Student: The target is a DUF1128 family protein from Bacillaceae.

Target sequence: MEVNSLISGDIEENAFVLTQFKHMKTQSVISRERLEALCDYLMKKVESGEQEHFITLNDQMPVRINHSEMEELLQELIDIRGKLS

Starting minibinder sequence: SFFFLNIRVNPDSLTIKEYEEILKNIEEVIRILKKELAEETDPKEIAEIKKQIRMFRKTYRQFQVEKRRKAQ

Here is the predicted structure of the unmutated complex.
């Protein structure tokens, strides 16, 4: 099993507790509803073919995500979504 | 085109290099927002874009100060 480096966290009941995003530590609870919305958003951005994207932390700190990282992030979130009940 | 995620990071945990990266990213986001502002005609969208530019300018200055304090 490969360990992906973009995000880390724990599944607690019906939510994902994100503890790391890229090299930054966090503690953010992503509800099932938010996870679904994020997957939908990322899927559209991957399909758009844009090569660089920004995901904003703390509502004000943009972090650059290139296309390859965007694809990895989407796959990790889809995997996590599948593990929530 | 801007995010909808609430991901919370403790700014005190950021390194000087991470501050430099974030500052560069804010500059790019402001540039993108200014481009969108110049093309937008809906007053509600114009007001929202201007609000985002103001927020990012404020954040940029805050992070410049924090970076300088960490460098001392």
């Amino acid at each position: 099993m490969e360990v992906n480096s973009l995000i880390s966290g724990d599944i607690e009941e019906n939510a994902f507790v994100l503890t790391q995003f890229k090299h930054m530590k966090t503690q953010s609870v992503i509800s099932r509803e938010r996870l679904e919305a994020l997957c939908d958003y990322l899927m559209k951005k991957v399909e758009s073919g844009e090569q660089e994207h920004f995901i904003t932390l703390n509502d004000q700190m943009p972090v650059r995500i290139n296309h390859s990282e965007m694809e990895e992030l989407l796959q990790e979130l889809i995997d996590i979504r599948g593990k929530l009940s | 085109s801007f995010f909808f995620l609430n991901i919370r990071v403790n700014p005190d945990s950021l390194t000087i290099k991470e501050y430099e990266e974030i500052l560069k990213n804010i500059e790019e986001v402001i540039r993108i927002l200014k481009k969108e502002l110049a093309e937008e005609t809906d007053p509600k969208e114009i007001a929202e874009i201007k609000k985002q530019i103001r927020m990012f300018r404020k954040t940029y200055r805050q992070f410049q100060v924090e970076k300088r304090r960490k460098a001392q």

Tutor: All the structures and binding effects here come from computation, not from measurement.

Student: With the starting binder as our reference, tell me if the swap T59A compromises binding.

Tutor: It doesn't; it is predicted to strengthen it. T59, in the binder's second helix, hydrogen-bonds to target Q60. Alanine gives up that bond but still rests against Q60, which now bonds to binder Q62. A smaller side chain may let Q60 settle more comfortably. This design becomes the reference.

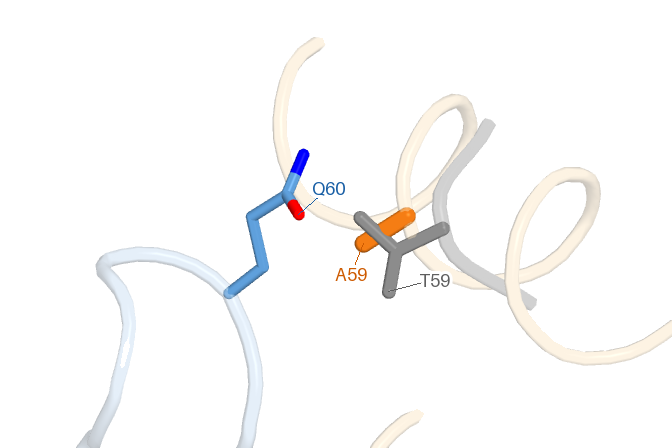
T59A beside target Q60, with the old side chain gray, the new one orange and the target's residues blue. These views use one predicted model apiece and draw its polar contacts as dashes; only those that persist from model to model count as bonds in the text.

Student: If we introduce F4Q, should we expect the binder to improve?

Tutor: No, expect no meaningful change. F4, on the binder's strand, lies against target T56 and D59, and its backbone bonds to target R34. Glutamine keeps only D59 but adds a hydrogen bond to it, which may offset the losses. F4 stays.

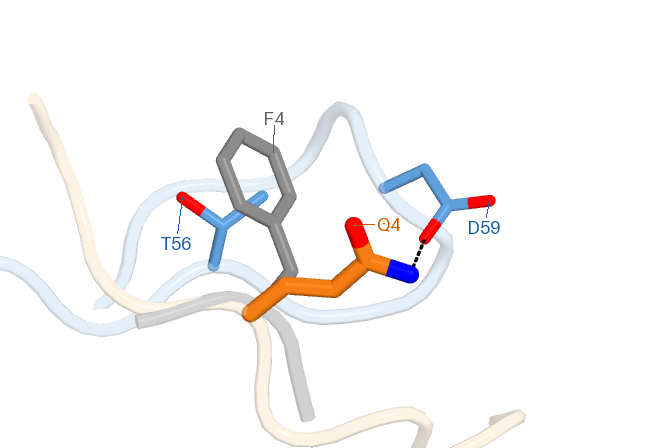
F4Q with target T56 and D59.

Student: L5W together with N25M would impair recognition of the target. True?

Tutor: True, predicted recognition is impaired. On the strand, tryptophan keeps leucine's contacts with target F21, L38, I55 and L57 and also reaches L73. In the first helix, methionine still touches target F54 and P62 and adds R64, but loses asparagine's hydrogen bond to the P62 backbone. Crowding or the missing bond could be responsible, and neither swap is kept.

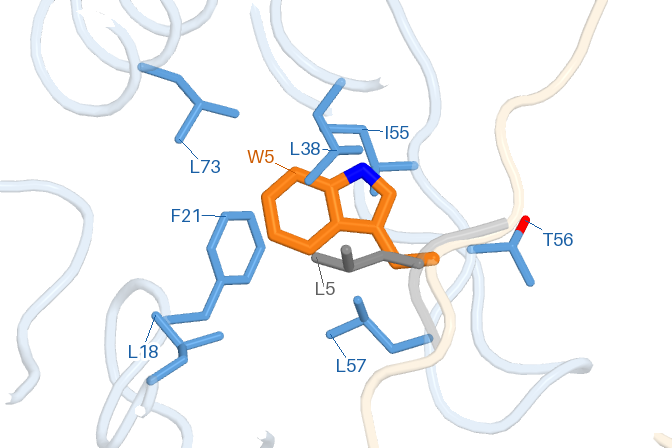
L5W among target F21, L38, I55, L57 and L73.

Student: Should I7A be considered a downgrade from the reference?

Tutor: No, a predicted upgrade. In the loop after the strand, I7 touches target L18, T26, S28 and L57. Alanine retains only T26, along with the backbone bond to target N58. Nearby, binder F2, F3 and L5 gain contacts with target H53, R34 and I30 respectively, so less bulk may let the strand sit better, though a few other contacts go. This is the new reference.

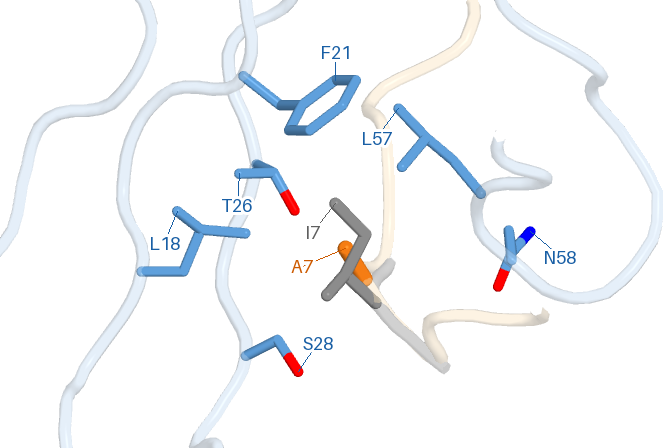
I7A with target L18, T26, S28, L57 and N58.

Student: Which better describes E18T, a stronger binder than the reference or a weaker one?

Tutor: A stronger one, as modelled. E18, in the first helix, leans on target H23. Threonine keeps that contact and adds a hydrogen bond, perhaps because its short side chain holds a hydroxyl at a suitable distance. Binder N10 and S13 also engage target K25. E18T is carried forward.

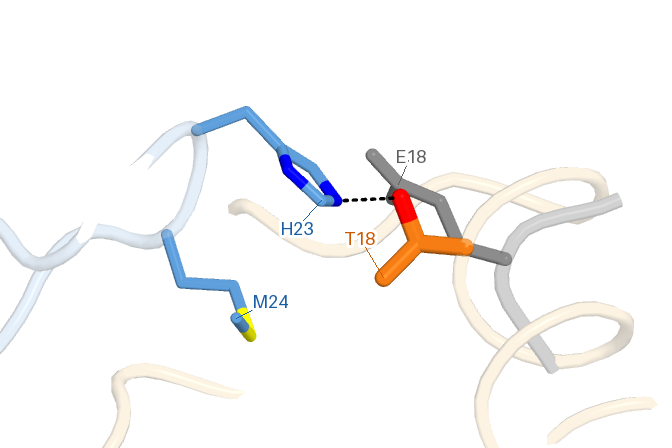
E18T near target H23 and M24.

Student: Tell me if V9H compromises binding.

Tutor: Yes, predicted binding is severely compromised. V9, in the binder's loop, nestles among target M24, L57 and M61. With histidine, the binder cannot be placed reliably on the target. A larger, polar ring probably fits this greasy patch poorly, and V9 stays.

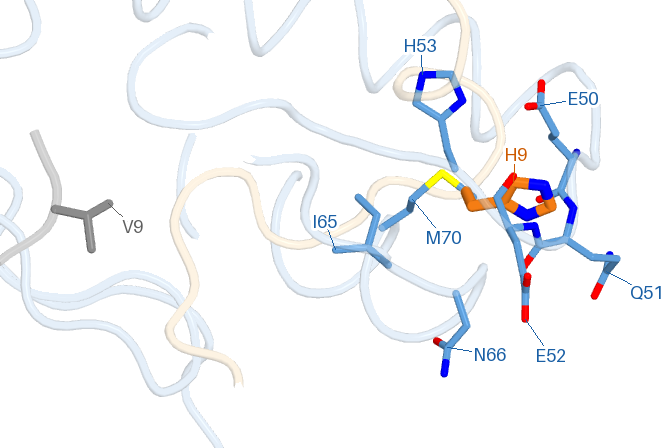
V9H laid onto the reference pose, with target E50, Q51, E52, H53, I65, N66 and M70.

Student: Should we expect an improvement from N25L?

Tutor: No, expect a steep decline. Binder N25 sits against target F54 and P62 and bonds to the P62 backbone. Leucine is similar in size but cannot make that bond, which may leave the backbone without a partner. No trustworthy bound structure emerges to check this. The reference holds.

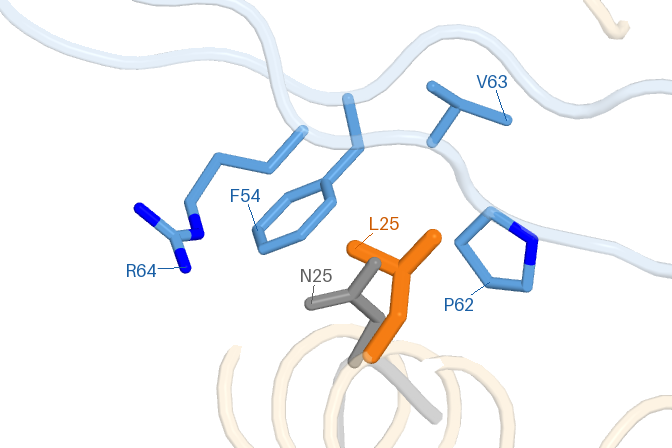
N25L laid onto the reference pose, with target F54, P62, V63 and R64.

Student: N25G would impair recognition. True?

Tutor: True, recognition is predicted to suffer. Glycine only grazes target F54 and P62 and has no side chain to make the hydrogen bond. Methionine, leucine and glycine all lack asparagine's amide, which suggests that it matters here, although that doesn't explain why leucine fares worst. N25 stays.

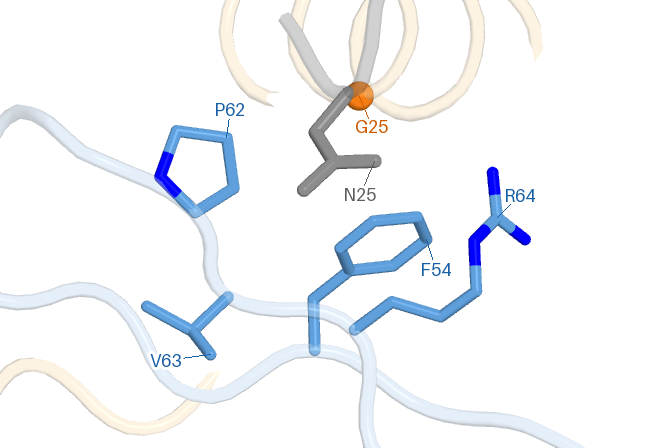
N25G with target F54, P62, V63 and R64.

Student: Does V9L count as a downgrade?

Tutor: Yes, a computed downgrade. Leucine keeps target M61 and picks up N58, but loses M24 and L57. Binder L14 also parts from target M24. Being hydrophobic seems insufficient at a site that may need valine's compact shape, and the swap is dropped.

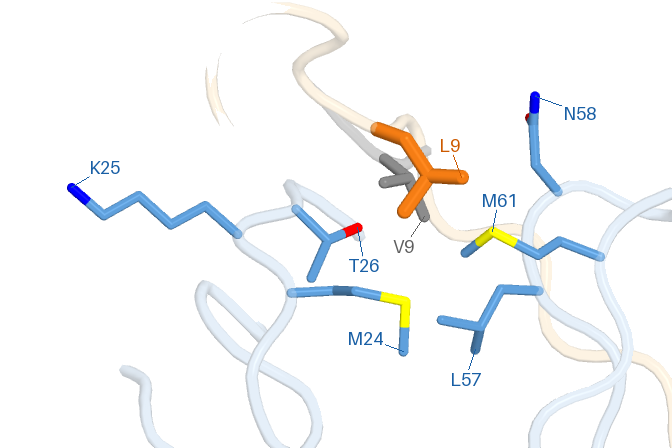
V9L with target M24, L57, N58 and M61.

Student: Is F4M combined with V9L stronger or weaker than the reference?

Tutor: Weaker, by prediction. Methionine reproduces the contacts of F4 with target R34, T56 and D59. Leucine holds target L57 this time, alongside N58 and M61, but again misses M24. Since V9L also declines alone, it is the likelier cause. Neither is kept.

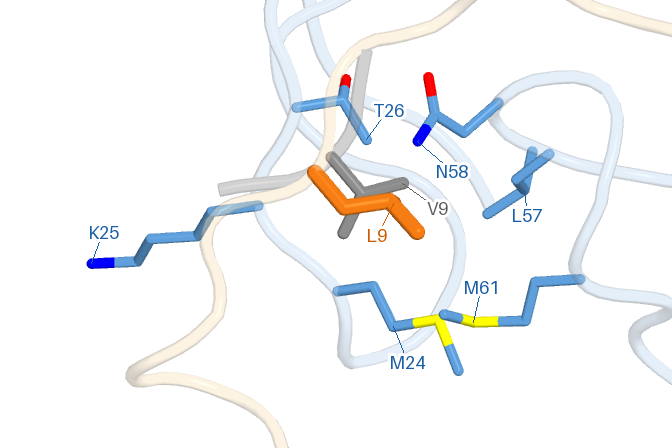
V9L in the design that also carries F4M, with target M24, L57, N58 and M61.

Student: Tell me whether F56Y compromises binding.

Tutor: Yes, modelled binding is compromised. Binder F56, in the second helix, lies against target T56 and P62. Tyrosine keeps both and adds a hydrogen bond to T56, so the contacts don't explain the decline. Stripping water from the hydroxyl might cost more than the bond repays. F56 stays.

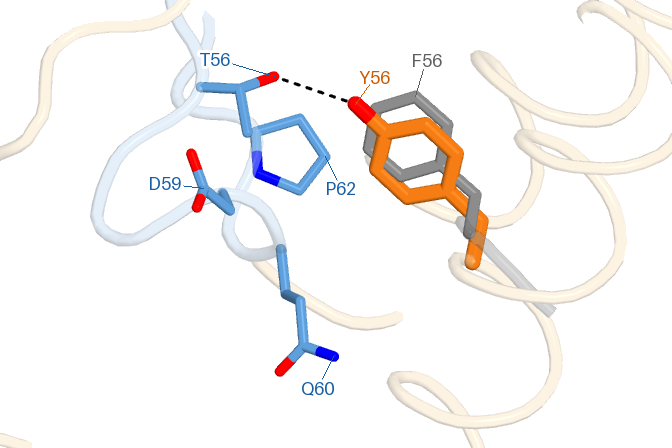
F56Y with target T56, D59, Q60 and P62.

Student: If we introduce F63M, should the binder improve?

Tutor: No, expect a large decline. Further along that helix, F63 covers target Q60 and M61. With methionine, there is no dependable picture of the complex. A flexible chain probably cannot replace the broad, rigid face of the ring, so F63 remains.

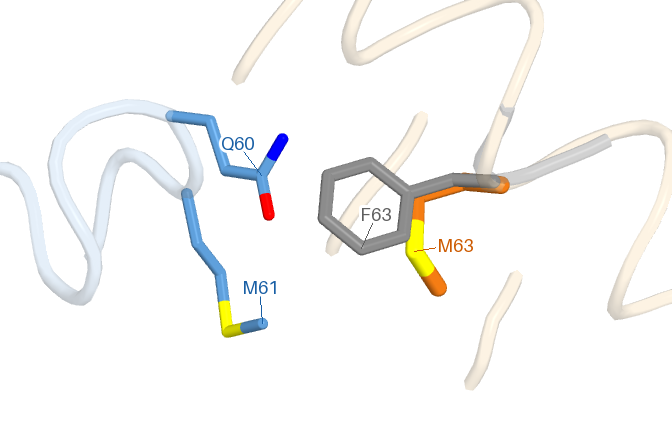
F63M laid onto the reference pose, with target Q60 and M61.

Student: I22L would impair recognition. Is that true?

Tutor: Not true; predicted recognition stays steady. I22, in the first helix, touches target M61, and leucine touches both M61 and M24. Either hydrophobic shape appears to suit these pliable methionines. The reference keeps I22.

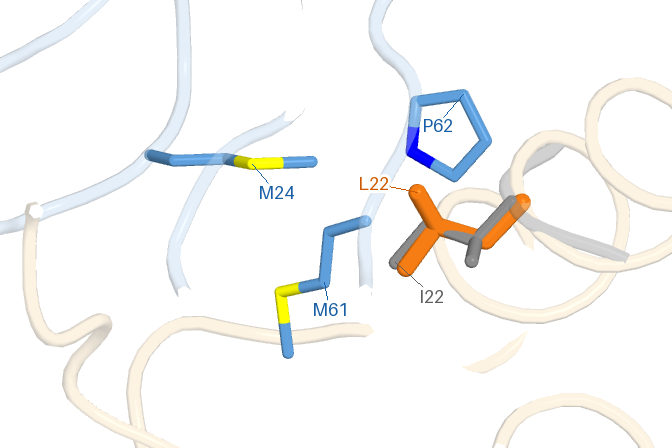
I22L with target M24, M61 and P62.

Student: I'd like to know whether I26M is a downgrade.

Tutor: No, essentially a lateral move in the predictions. One helical turn further on, isoleucine and methionine both meet target P62, and either seems to offer enough nonpolar surface. The bond from binder Q62 to target Q60 disappears at no evident cost. I26 stays.

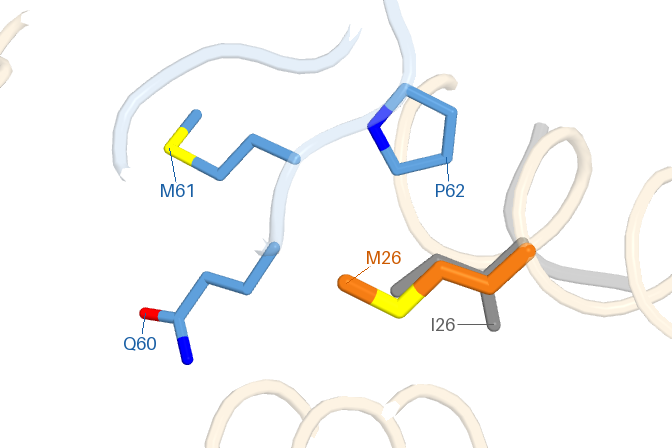
I26M with target Q60, M61 and P62.

Student: Does V29L make a stronger binder or a weaker one?

Tutor: A weaker one, as computed. At this first-helix position, valine and leucine both touch target F54 and P62, so those contacts offer no explanation. The longer side chain may nudge the helix from its preferred position. V29 stays.

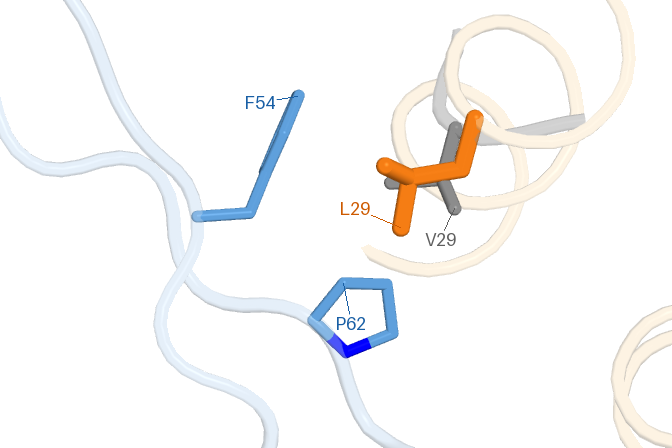
V29L with target F54 and P62.

Student: Tell me if F56K compromises binding.

Tutor: Yes, it is predicted to. Lysine abandons the ring's contacts with target T56 and P62, and instead touches and hydrogen-bonds to Q60. Binder Q62 and F63 both lose their hold on that glutamine. Taken with tyrosine, this suggests that the site prefers a wholly nonpolar side chain. The reference is unchanged.

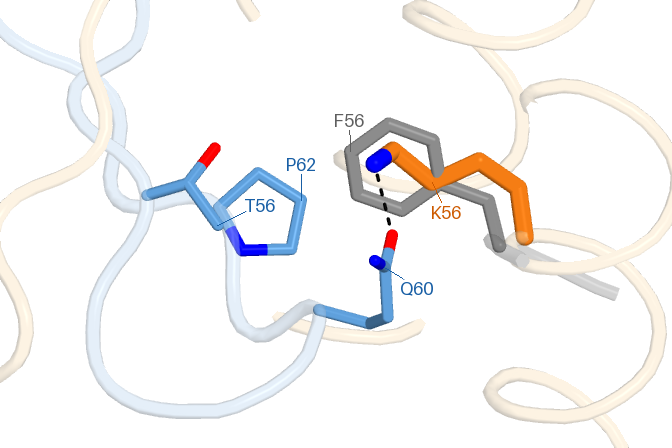
F56K with target T56, Q60 and P62.

Student: If we introduce P11K and M55L together, should we expect an improvement?

Tutor: Yes, improvement is expected. In the binder's loop, P11 has no lasting target contact, whereas lysine forms a salt bridge with the acidic target D59. In the second helix, M55 only brushes D59, whereas leucine settles against target Q60. Either or both could help, and the pair enters the reference.

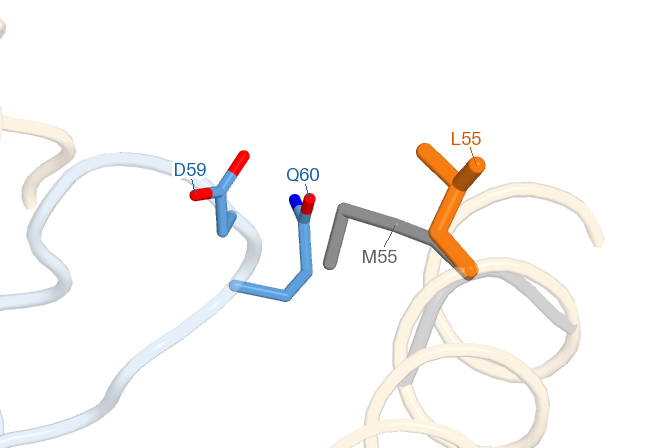
M55L with target D59 and Q60.

Student: L55Q would impair recognition. True?

Tutor: Not true; modelled recognition holds steady. Glutamine rests against target Q60 as leucine does, so the position appears to tolerate polarity. That hints at a role for binder K11 in the previous gain, without isolating it. L55 stays.

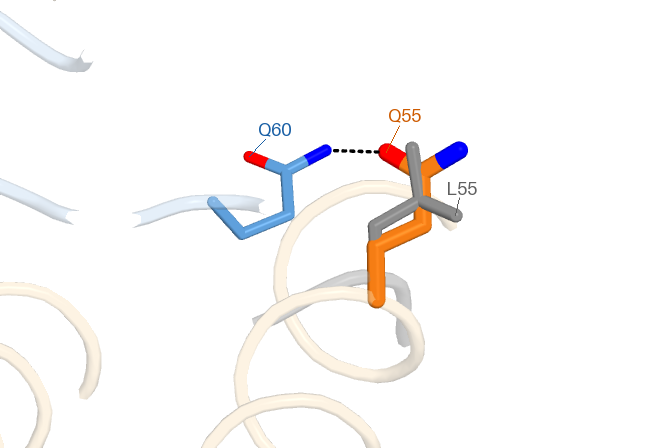
L55Q beside target Q60.

Student: Should I consider I32D a downgrade?

Tutor: No, it is predicted to be a sideways move. Both isoleucine and aspartate, in the first helix, only skim target F54, so the charge can probably stay in water at the rim of the interface. The reference keeps I32.

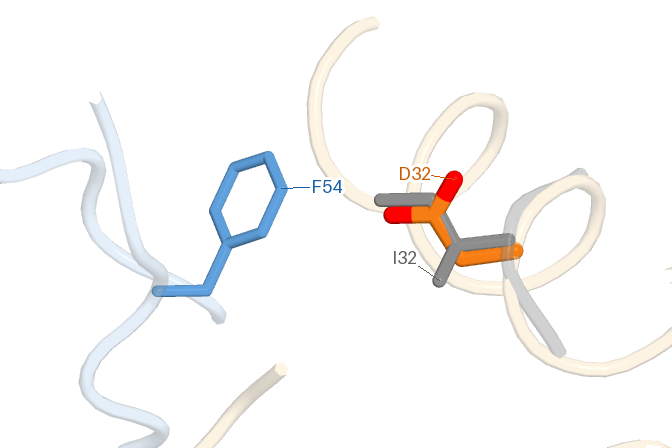
I32D beside target F54.

Student: Which design comes out best overall?

Tutor: The one carrying I7A, P11K, E18T, M55L and T59A. It is predicted to bind far better than the start, and its interface is modelled with confidence.

Its sequence: SFFFLNARVNKDSLTIKTYEEILKNIEEVIRILKKELAEETDPKEIAEIKKQIRLFRKAYRQFQVEKRRKAQ

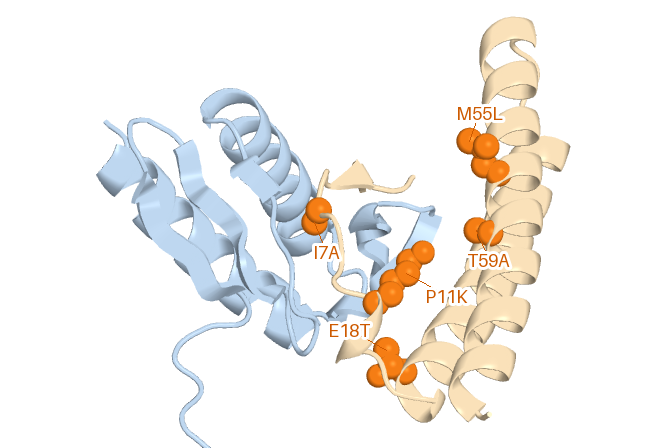
The final complex, with the target pale blue, the binder pale orange and the side chains that differ from the start as orange spheres.

Student: What does this target want from a binder?

Tutor: The predictions favor a strand and loop that pair with the target's backbone at T56, N58, Q27 and K25. Along that stretch, hydrophobic binder F3 lies on target R34, A37, L38 and Y41, and binder L5 on target F21, I55 and L57. The loop does best with a small residue at 7 and a compact valine at 9.

From the binder's helices, they favor nonpolar cover for target F54, M61 and P62: valine at 29, phenylalanines at 56 and 63, and hydrophobic residues at 22 and 26, where shape is more negotiable. Amid these, binder N25 supplies a hydrogen bond to the target's P62 backbone. Alanine at 59, threonine at 18, and lysine at 11 paired with leucine at 55 are also favored, while binder positions 4, 32 and 55 each tolerate a polar swap.

They argue against replacing the binder's amide at 25, enlarging 9 or 29, adding polarity at 56 or removing the ring at 63. Extra bulk or an extra hydrogen bond does not by itself improve predicted binding.